The target is the RNA polymerase sigma-70 region 2 domain-containing protein from a Crocinitomicaceae bacterium.

Target sequence: MTTTVPHQLIQRCLKSERKAQRELYDLTLPYVRAIVQRQVYHSREWNDVLQEIYLRIFRSLASFDSEKGTFLNWSSRIAINTAITYGVKAASNETKALDVESHELAAEPLAINDLTVQELLKEMSKMPNDFYRVFMLVAIEGYTHIEVADLLEISGDLSRQRLSRAKSWIQKHLLTVELDEQNIRQKLNA

Starting binder: MRILRRLRRKIRKYRRKLRRVKRELRRNAGSEFEFELAQEKSEITFILYKLFPALKIIRAVFDDDS

Here is the predicted structure of the unmutated complex.
């Protein structure tokens, strides 16, 4: 669902009405949850990141400008930046090997019977995390390479290289499955 | 692409479910069922917000034909 956040709800939140704050949380939660789950590999961290996101949203609420974009767009930037910064710090503090298998298992929540998304995320979880991050930020979340460079503290050239590597990685793995099916068909029909 | 076709089918399925739940919420406003229906709406909306980025991933890699 494309969610619209009423201006009056935002005004009530700015006046610290607790009922309004709960309404805004409930209205935006499905969208913010989806961002967290695609940006944070370790499912054990999802609730902590989610909590931090909402603290930042409410602390920054006065800076929202409806002339510059929708509330969901504005809040998505806070959610994405928070999730990425959290993931970068977590990766620096822990070994990646333990978390790779956790990432594959954590991808299953998309599959309340959604094998298509589960299959895609399983393949993508096998790529290096650095490639995954740049791909998600640029191709999915709409960040520029300049914005990615600032957020991840890398060069713009490295950001472009990682995007290219991620696209090739995904294409190679998905094409392998399709080529196997085409070879079987050609053998039967040729 | 097989995965692209399956993603579109899933999106159509959950969009239909969302319309049904929204209709049921209007019919049951203020009833004991409102909380459960709101939770179901929230979960379907969450699923759709995961399916659309998955579709976008495929388009970004392979170009979108549809």
């Amino acid at each position: 669902m494309t969610t619209t956040v009423p201006h009056q709800l935002i005004q009530r939140c700015l006046k610290s009405e607790r009922k309004a704050q709960r309404e805004l949380y409930d209205l935006t939660l499905p969208y913010v949850r989806a961002i967290v789950q695609r940006q944070v590999y370790h499912s054990r961290e999802w609730n902590d990141v989610l909590q931090e996101i909402y603290l930042r949203i409410f602390r920054s609420l006065a800076s929202f400008d409806s002339e510059k974009g929708t509330f969901l767009n504005w809040s998505s930037r806070i959610a994405i930046n928070t999730a990425i910064t959290y993931g970068v710090k977590a990766a620096s503090n822990e070994t990646k090997a333990l978390d790779v298998e956790s990432h594959e298992l954590a991808a299953e929540p998309l599959a309340i019977n959604d094998l298509t998304v589960q299959e895609l995320l399983k393949e993508m979880s096998k790529m290096p995390n650095d490639f995954y991050r740049v791909f998600m930020l640029v191709a999915i979340e709409g960040y520029t390479h300049i914005e990615v460079a600032d957020l991840l503290e890398i060069s713009g050239d490295l950001s472009r290289q990682r995007l290219s590597r991620a696209k090739s990685w995904i294409q190679k793995h998905l094409l392998t499955v399709e080529l196997d099916e085409q070879n079987i068909r050609q053998k039967l029909n040729a | 692409m097989r995965i692209l076709r399956r993603l579109r089918r899933k999106i159509r399925k959950y969009r239909r479910k969302l319309r049904r739940v929204k209709r049921e919420l209007r019919r049951n406003a203020g009833s004991e069922f409102e909380f459960e229906l709101a939770q179901e709406k929230s979960e379907i909306t969450f699923i759709l917000y995961k399916l659309f980025p998955a579709l976008k991933i495929i388009r970004a890699v392979f170009d979108d034909d549809s």

All structures and binding effects here are computed, and none is measured.

The T45Q/F62Y variant is predicted to bind more strongly than the starting binder. Both swaps sit in the binder's second helix. Gln45 keeps threonine's contact with target Pro30 but gives up Met1, while Tyr62 leaves target Gln171 and just grazes Leu174 and Leu175. These contacts don't explain the gain, and neither swap can claim it alone. This design becomes the parent.

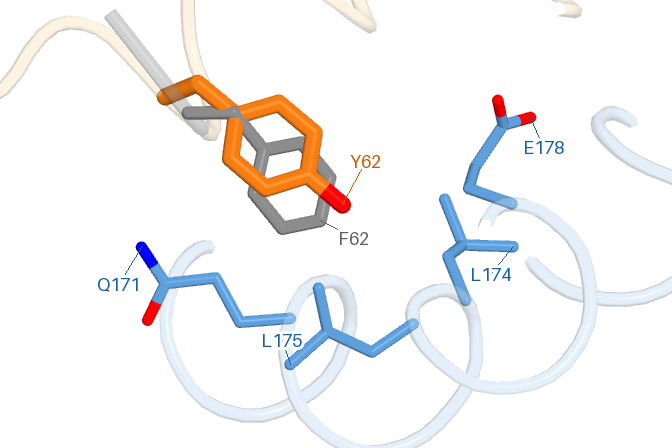
F62Y near target Gln171, Leu174, Leu175 and Glu178, with the old side chain gray, the new one orange and target residues blue. Only one of the repeated predictions is pictured each time, with dashes for its possible hydrogen bonds; the description keeps to bonds found in a majority of the models.

Given I3H/D63S, predicted binding drops sharply. Ile3, in the binder's first helix, normally rests against target Thr116, Leu120 and Glu178, whereas Asp63 has no lasting partner. The variant can't be placed reliably, so its contacts are unknown. Losing a greasy side chain at position 3 is the likelier culprit, but the parent keeps both residues.

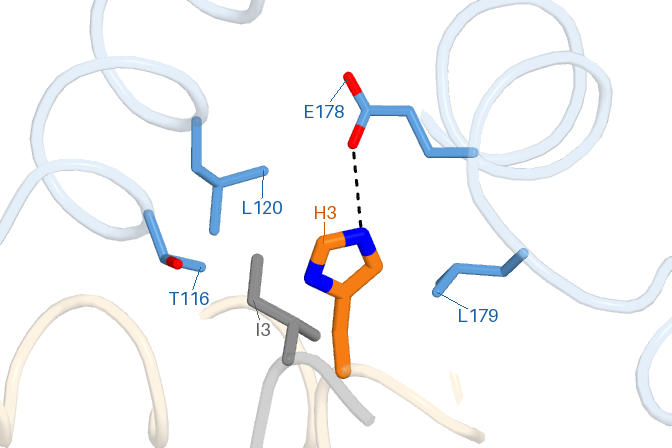
I3H with target Thr116, Leu120, Glu178 and Leu179.

Here's the deal with K56Y/I58L: it is expected to bind much worse, and is dropped. In the parent's second helix, Lys56 lies against target Ile140 and hydrogen bonds to its backbone, while Ile58 touches target Leu120 and Leu174. Tyrosine may not reproduce that bond, and leucine branches differently, but with no trustworthy arrangement for the variant, both ideas are guesses.

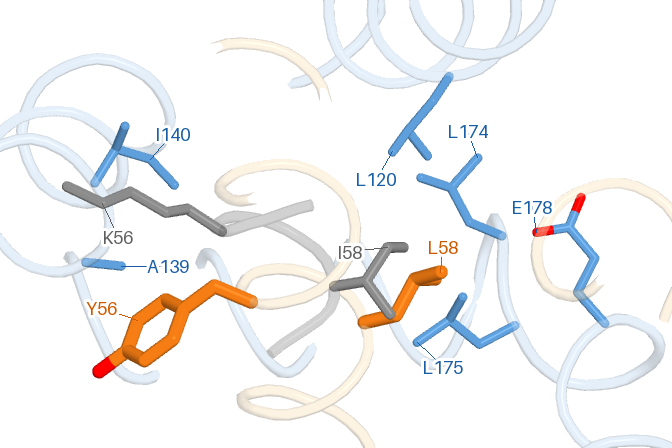
K56Y/I58L with target Leu120, Ala139, Ile140 and Leu174.

As far as predicted binding goes, K50M is detrimental. Lys50, in the binder's second helix, touches target Ile112, and methionine adds Ala34 and Arg38. The backbone of binder Tyr49 also gains a hydrogen bond to target Arg38. That looks like a better fit, so the contacts don't account for the loss. The parent is unchanged.

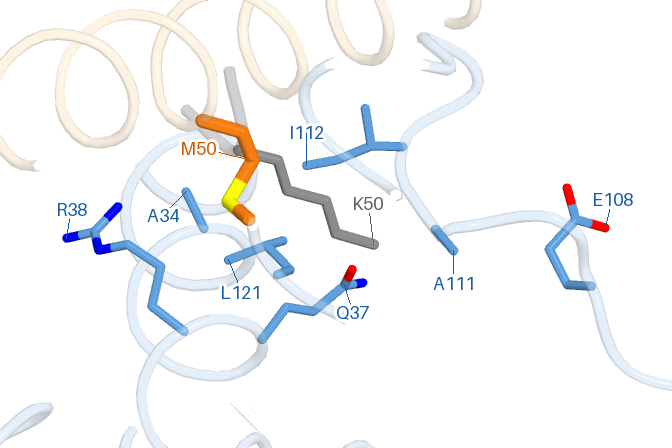
K50M with target Ala34, Gln37, Arg38 and Ile112.

Once I3Y is in the sequence, computed affinity is far lower. No dependable model of the complex emerges, and this time a single swap is responsible. The spot by target Thr116, Leu120 and Glu178 seems to suit a compact aliphatic side chain better than a large ring with a polar tip. Ile3 stays.

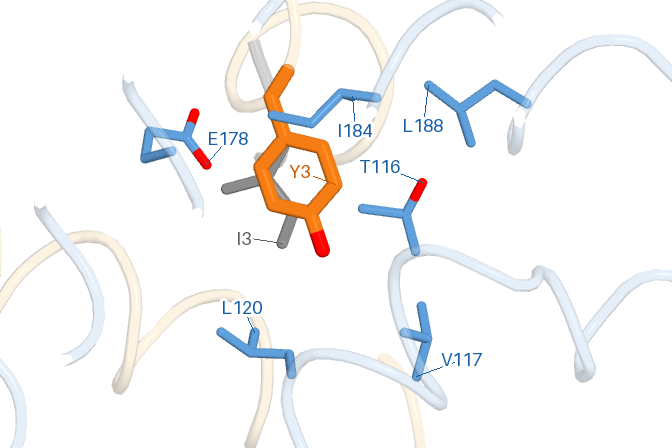
I3Y with target Thr116, Val117, Leu120 and Glu178.

Against the parent, F46E/L48A likely loses on predicted binding, and by a lot. Binder Phe46 spreads across target Pro30, Arg33, Ala34 and Gln37, and Leu48 touches target Met1. Neither replacement holds a contact, even though glutamate could in principle pair with Arg33. The binder shifts, gaining some first-helix contacts but losing the salt bridge from its Glu43 to target Arg33. Stripping out nonpolar surface probably unseats this region, and both swaps are discarded.

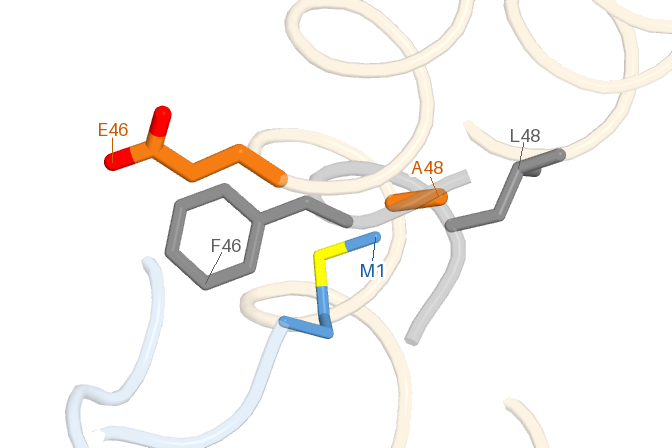
F46E/L48A near target Met1, with the old binder laid onto the new pose.

The P53A variant should show stronger binding than the parent, according to the prediction. Binder residue 53 touches target Arg38 both before and after, so the explanation may lie in the backbone. Proline lacks the amide hydrogen a helix needs, and alanine could let the second helix form more regularly. Ala53 is carried forward.

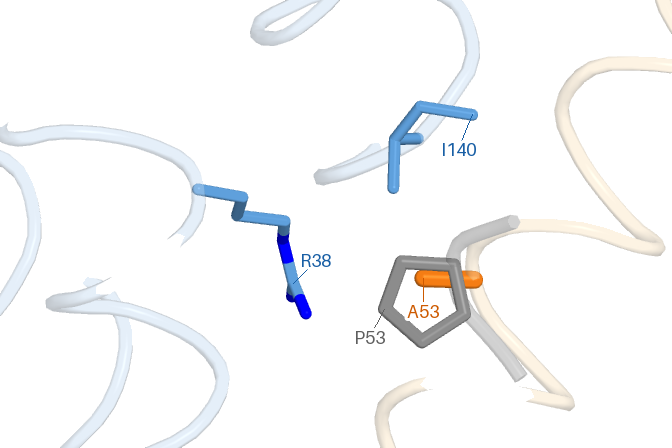
P53A with target Arg38 and Ile140.

With Y49V/I57V, modelled binding falls steeply. Binder Val49 still touches target Pro30 and Tyr31 and adds Ala34, but it can't make tyrosine's hydrogen bond to target Thr3. Binder Val57 keeps target Met124, Phe135 and Ile140 and adds Leu120. The missing bond or looser filling by smaller side chains could be at fault, and neither swap is kept.

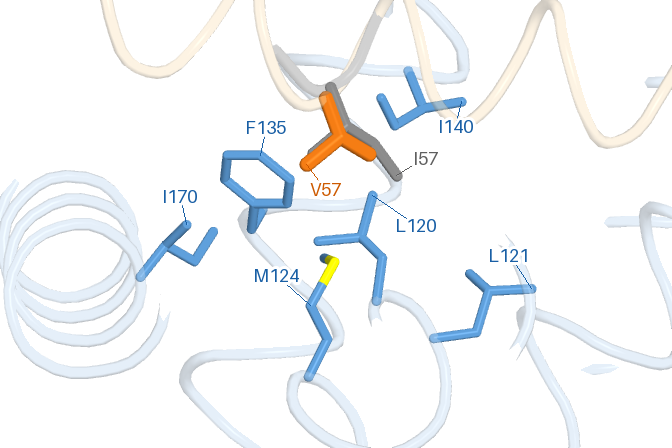
I57V with target Leu120, Met124, Phe135 and Ile140.

The story with K50M/F52E is that it binds better in the prediction. In this parent, Lys50 only skims target Ala34 and Gln37, whereas Met50 settles against Ala34, Arg38, Ile112 and Val117. Binder Glu52 mostly gives up phenylalanine's contact with target Met1, and binder Phe46 picks up target Ile112.

It's tempting to credit methionine, but K50M alone lost earlier, when Pro53 was still present. Its value may depend on Ala53 or Glu52, or Glu52 may supply the gain itself. Both swaps join the parent.

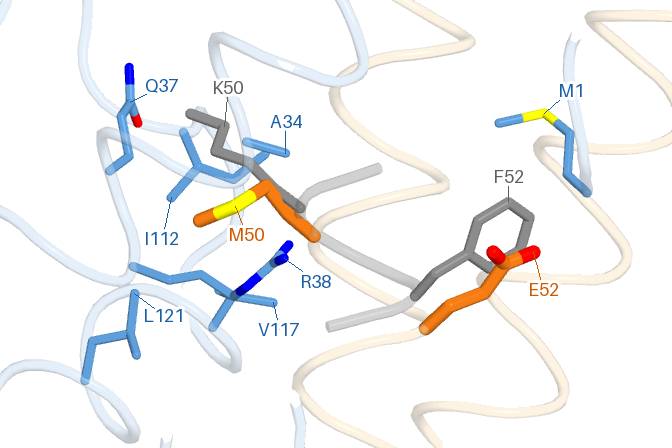
K50M/F52E with target Met1, Ala34, Arg38, Ile112 and Val117.

For computed binding, L48I/I57A is unfavorable. Binder Ile57 fills a hydrophobic patch made of target Leu120, Met124, Phe135, Met136 and Ile140, of which alanine reaches only Phe135. Binder Ile48 also lets go of target Met1. Either loss of nonpolar contact could matter, and the parent stands.

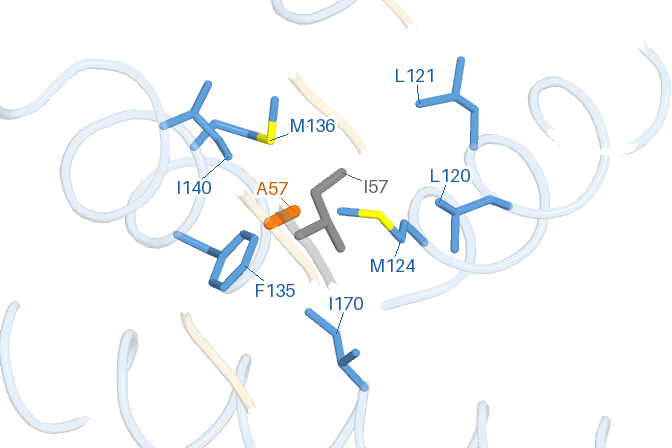
I57A with target Leu120, Met124, Phe135, Met136 and Ile140.

Put in I3R/E43S, and expected affinity is much lower. Binder Arg3 leaves target Thr116 and merely brushes Leu174, Leu175 and Glu178, forming no salt bridge. Ser43, in the binder's second helix, loses glutamate's salt bridge to target Arg33. Each helix gives up an apparent anchor, so the blame can't be divided. Both swaps are dropped.

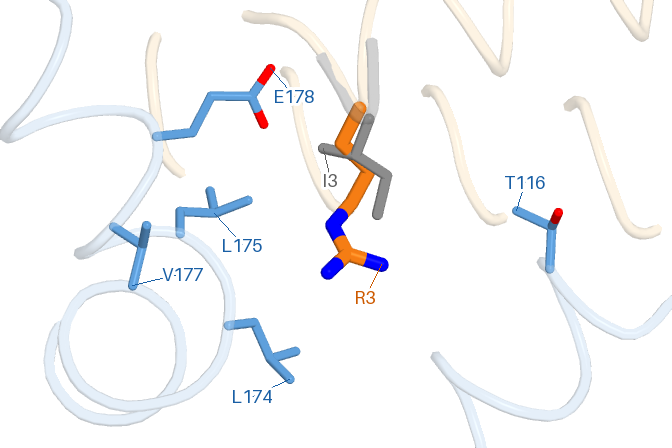
I3R with target Thr116, Leu174, Leu175 and Glu178.

Compared with the parent, K10T/A60D is predicted to lose heavily. Lys10, in the binder's first helix, forms a salt bridge with target Asp114 and a hydrogen bond with Thr116, while Ala60, in the second, sits against target Phe135. The variant's placement is too uncertain to read. Plausibly threonine lacks the reach and charge, and aspartate is uncomfortable beside an aromatic ring. Neither is adopted.

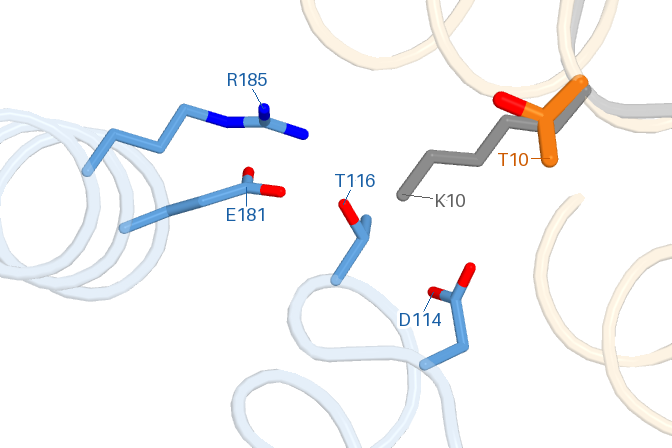
K10T with target Asp114 and Thr116, with the variant laid onto the earlier design's pose.

The Y62F variant is predicted to bind on par with the parent. This reversal moves the binder's ring from target Leu174 back to Gln171, while the first helix trades contacts with target Thr116 and Glu181 for Ile112 and Asn113. The hydroxyl seems dispensable in this background, though the parent retains Tyr62.

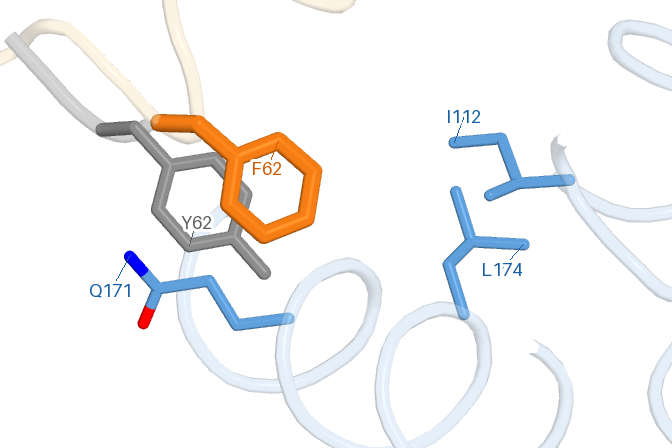
Y62F with target Ile112, Gln171 and Leu174.

Given L48I/A60E, computed binding plunges. Binder Glu60 keeps target Phe135, reaches Ala139 and makes a salt bridge with Lys167, while Ile48 again loses target Met1. The new charge pair may not repay the cost of pulling a carboxylate out of water beside Phe135, although L48I clouds that reading. The parent carries on.

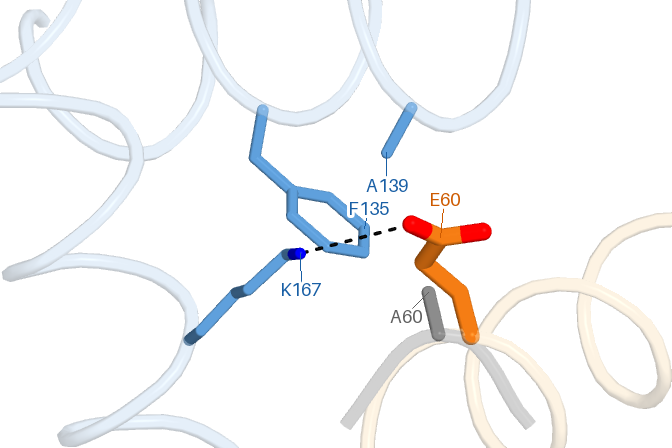
A60E with target Phe135, Ala139 and Lys167.

Now for E43P/L48I: it is modelled to bind far worse. Binder Pro43 trades the salt bridge to target Arg33 for contact with Leu110, and proline may also strain the helix. Ile48 once more misses target Met1. With these effects tangled together, neither swap takes sole blame, and neither is kept.

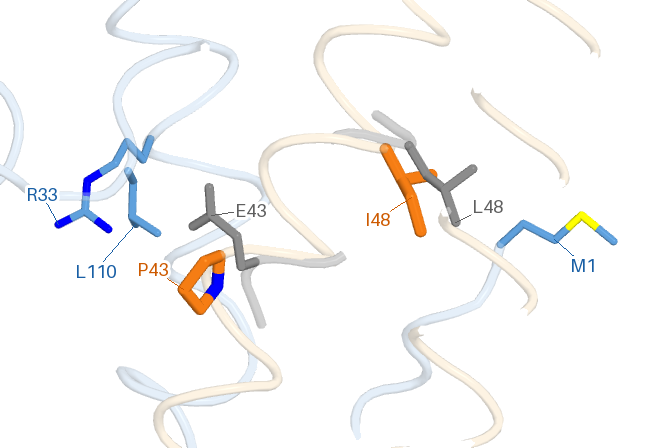
E43P/L48I with target Met1, Arg33 and Leu110.

In terms of predicted binding, E32R is neutral. The position lies in the loop between the binder's helices, and neither side chain holds on to the target, which probably explains why reversing the charge matters so little. A few contacts shuffle elsewhere, and the parent keeps Glu32.

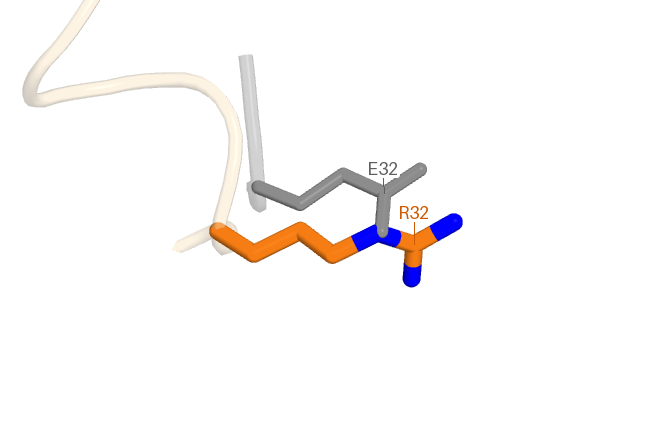
E32R, with no target residue close enough to be drawn.

The best design carries T45Q/K50M/F52E/P53A/F62Y. It is predicted to bind far better than the starting binder, with a confidently modelled interface.

Final binder: MRILRRLRRKIRKYRRKLRRVKRELRRNAGSEFEFELAQEKSEIQFILYMLEAALKIIRAVYDDDS

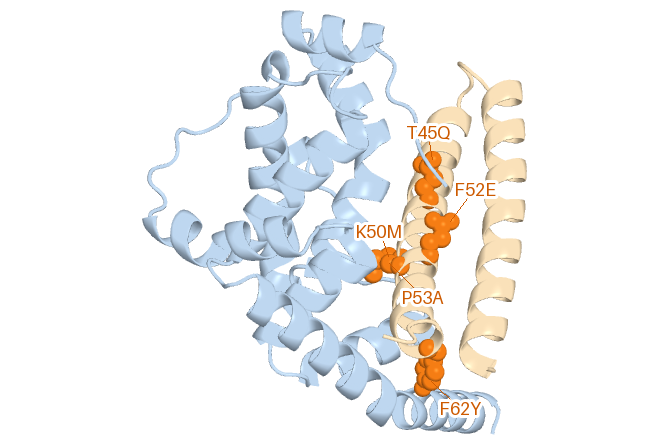
The whole final complex, with the target pale blue, the binder pale orange and side chains that differ from the start as orange spheres.

For this target, the predictions favor a largely nonpolar face on an unbroken second helix, with alanine over proline at position 53. Binder Phe46 covers the target surface from Pro30 to Gln37, Tyr49 offers a ring and a hydrogen bond to target Thr3, and Leu48 reaches target Met1. Farther along, binder Ile57, Ile58 and Val61 supply branched hydrophobic side chains for the region around target Leu120, Phe135 and Leu174, with a small, uncharged Ala60 alongside. Binder Met50 is favored only in the company of Glu52 and Ala53, and either phenylalanine or tyrosine serves at 62.

On the first helix, the predictions favor isoleucine at position 3 against target Thr116. The polar links worth preserving run from binder Lys10 to target Asp114, from binder Glu43 to target Arg33, and from binder Lys56 to the backbone of target Ile140.

They disfavor bulky or polar residues at binder position 3, acids at 46 or 60, smaller side chains at 49 or 57, and replacing Leu48. Most of those warnings come from paired swaps, so they are less certain than the single-swap results for I3Y and P53A.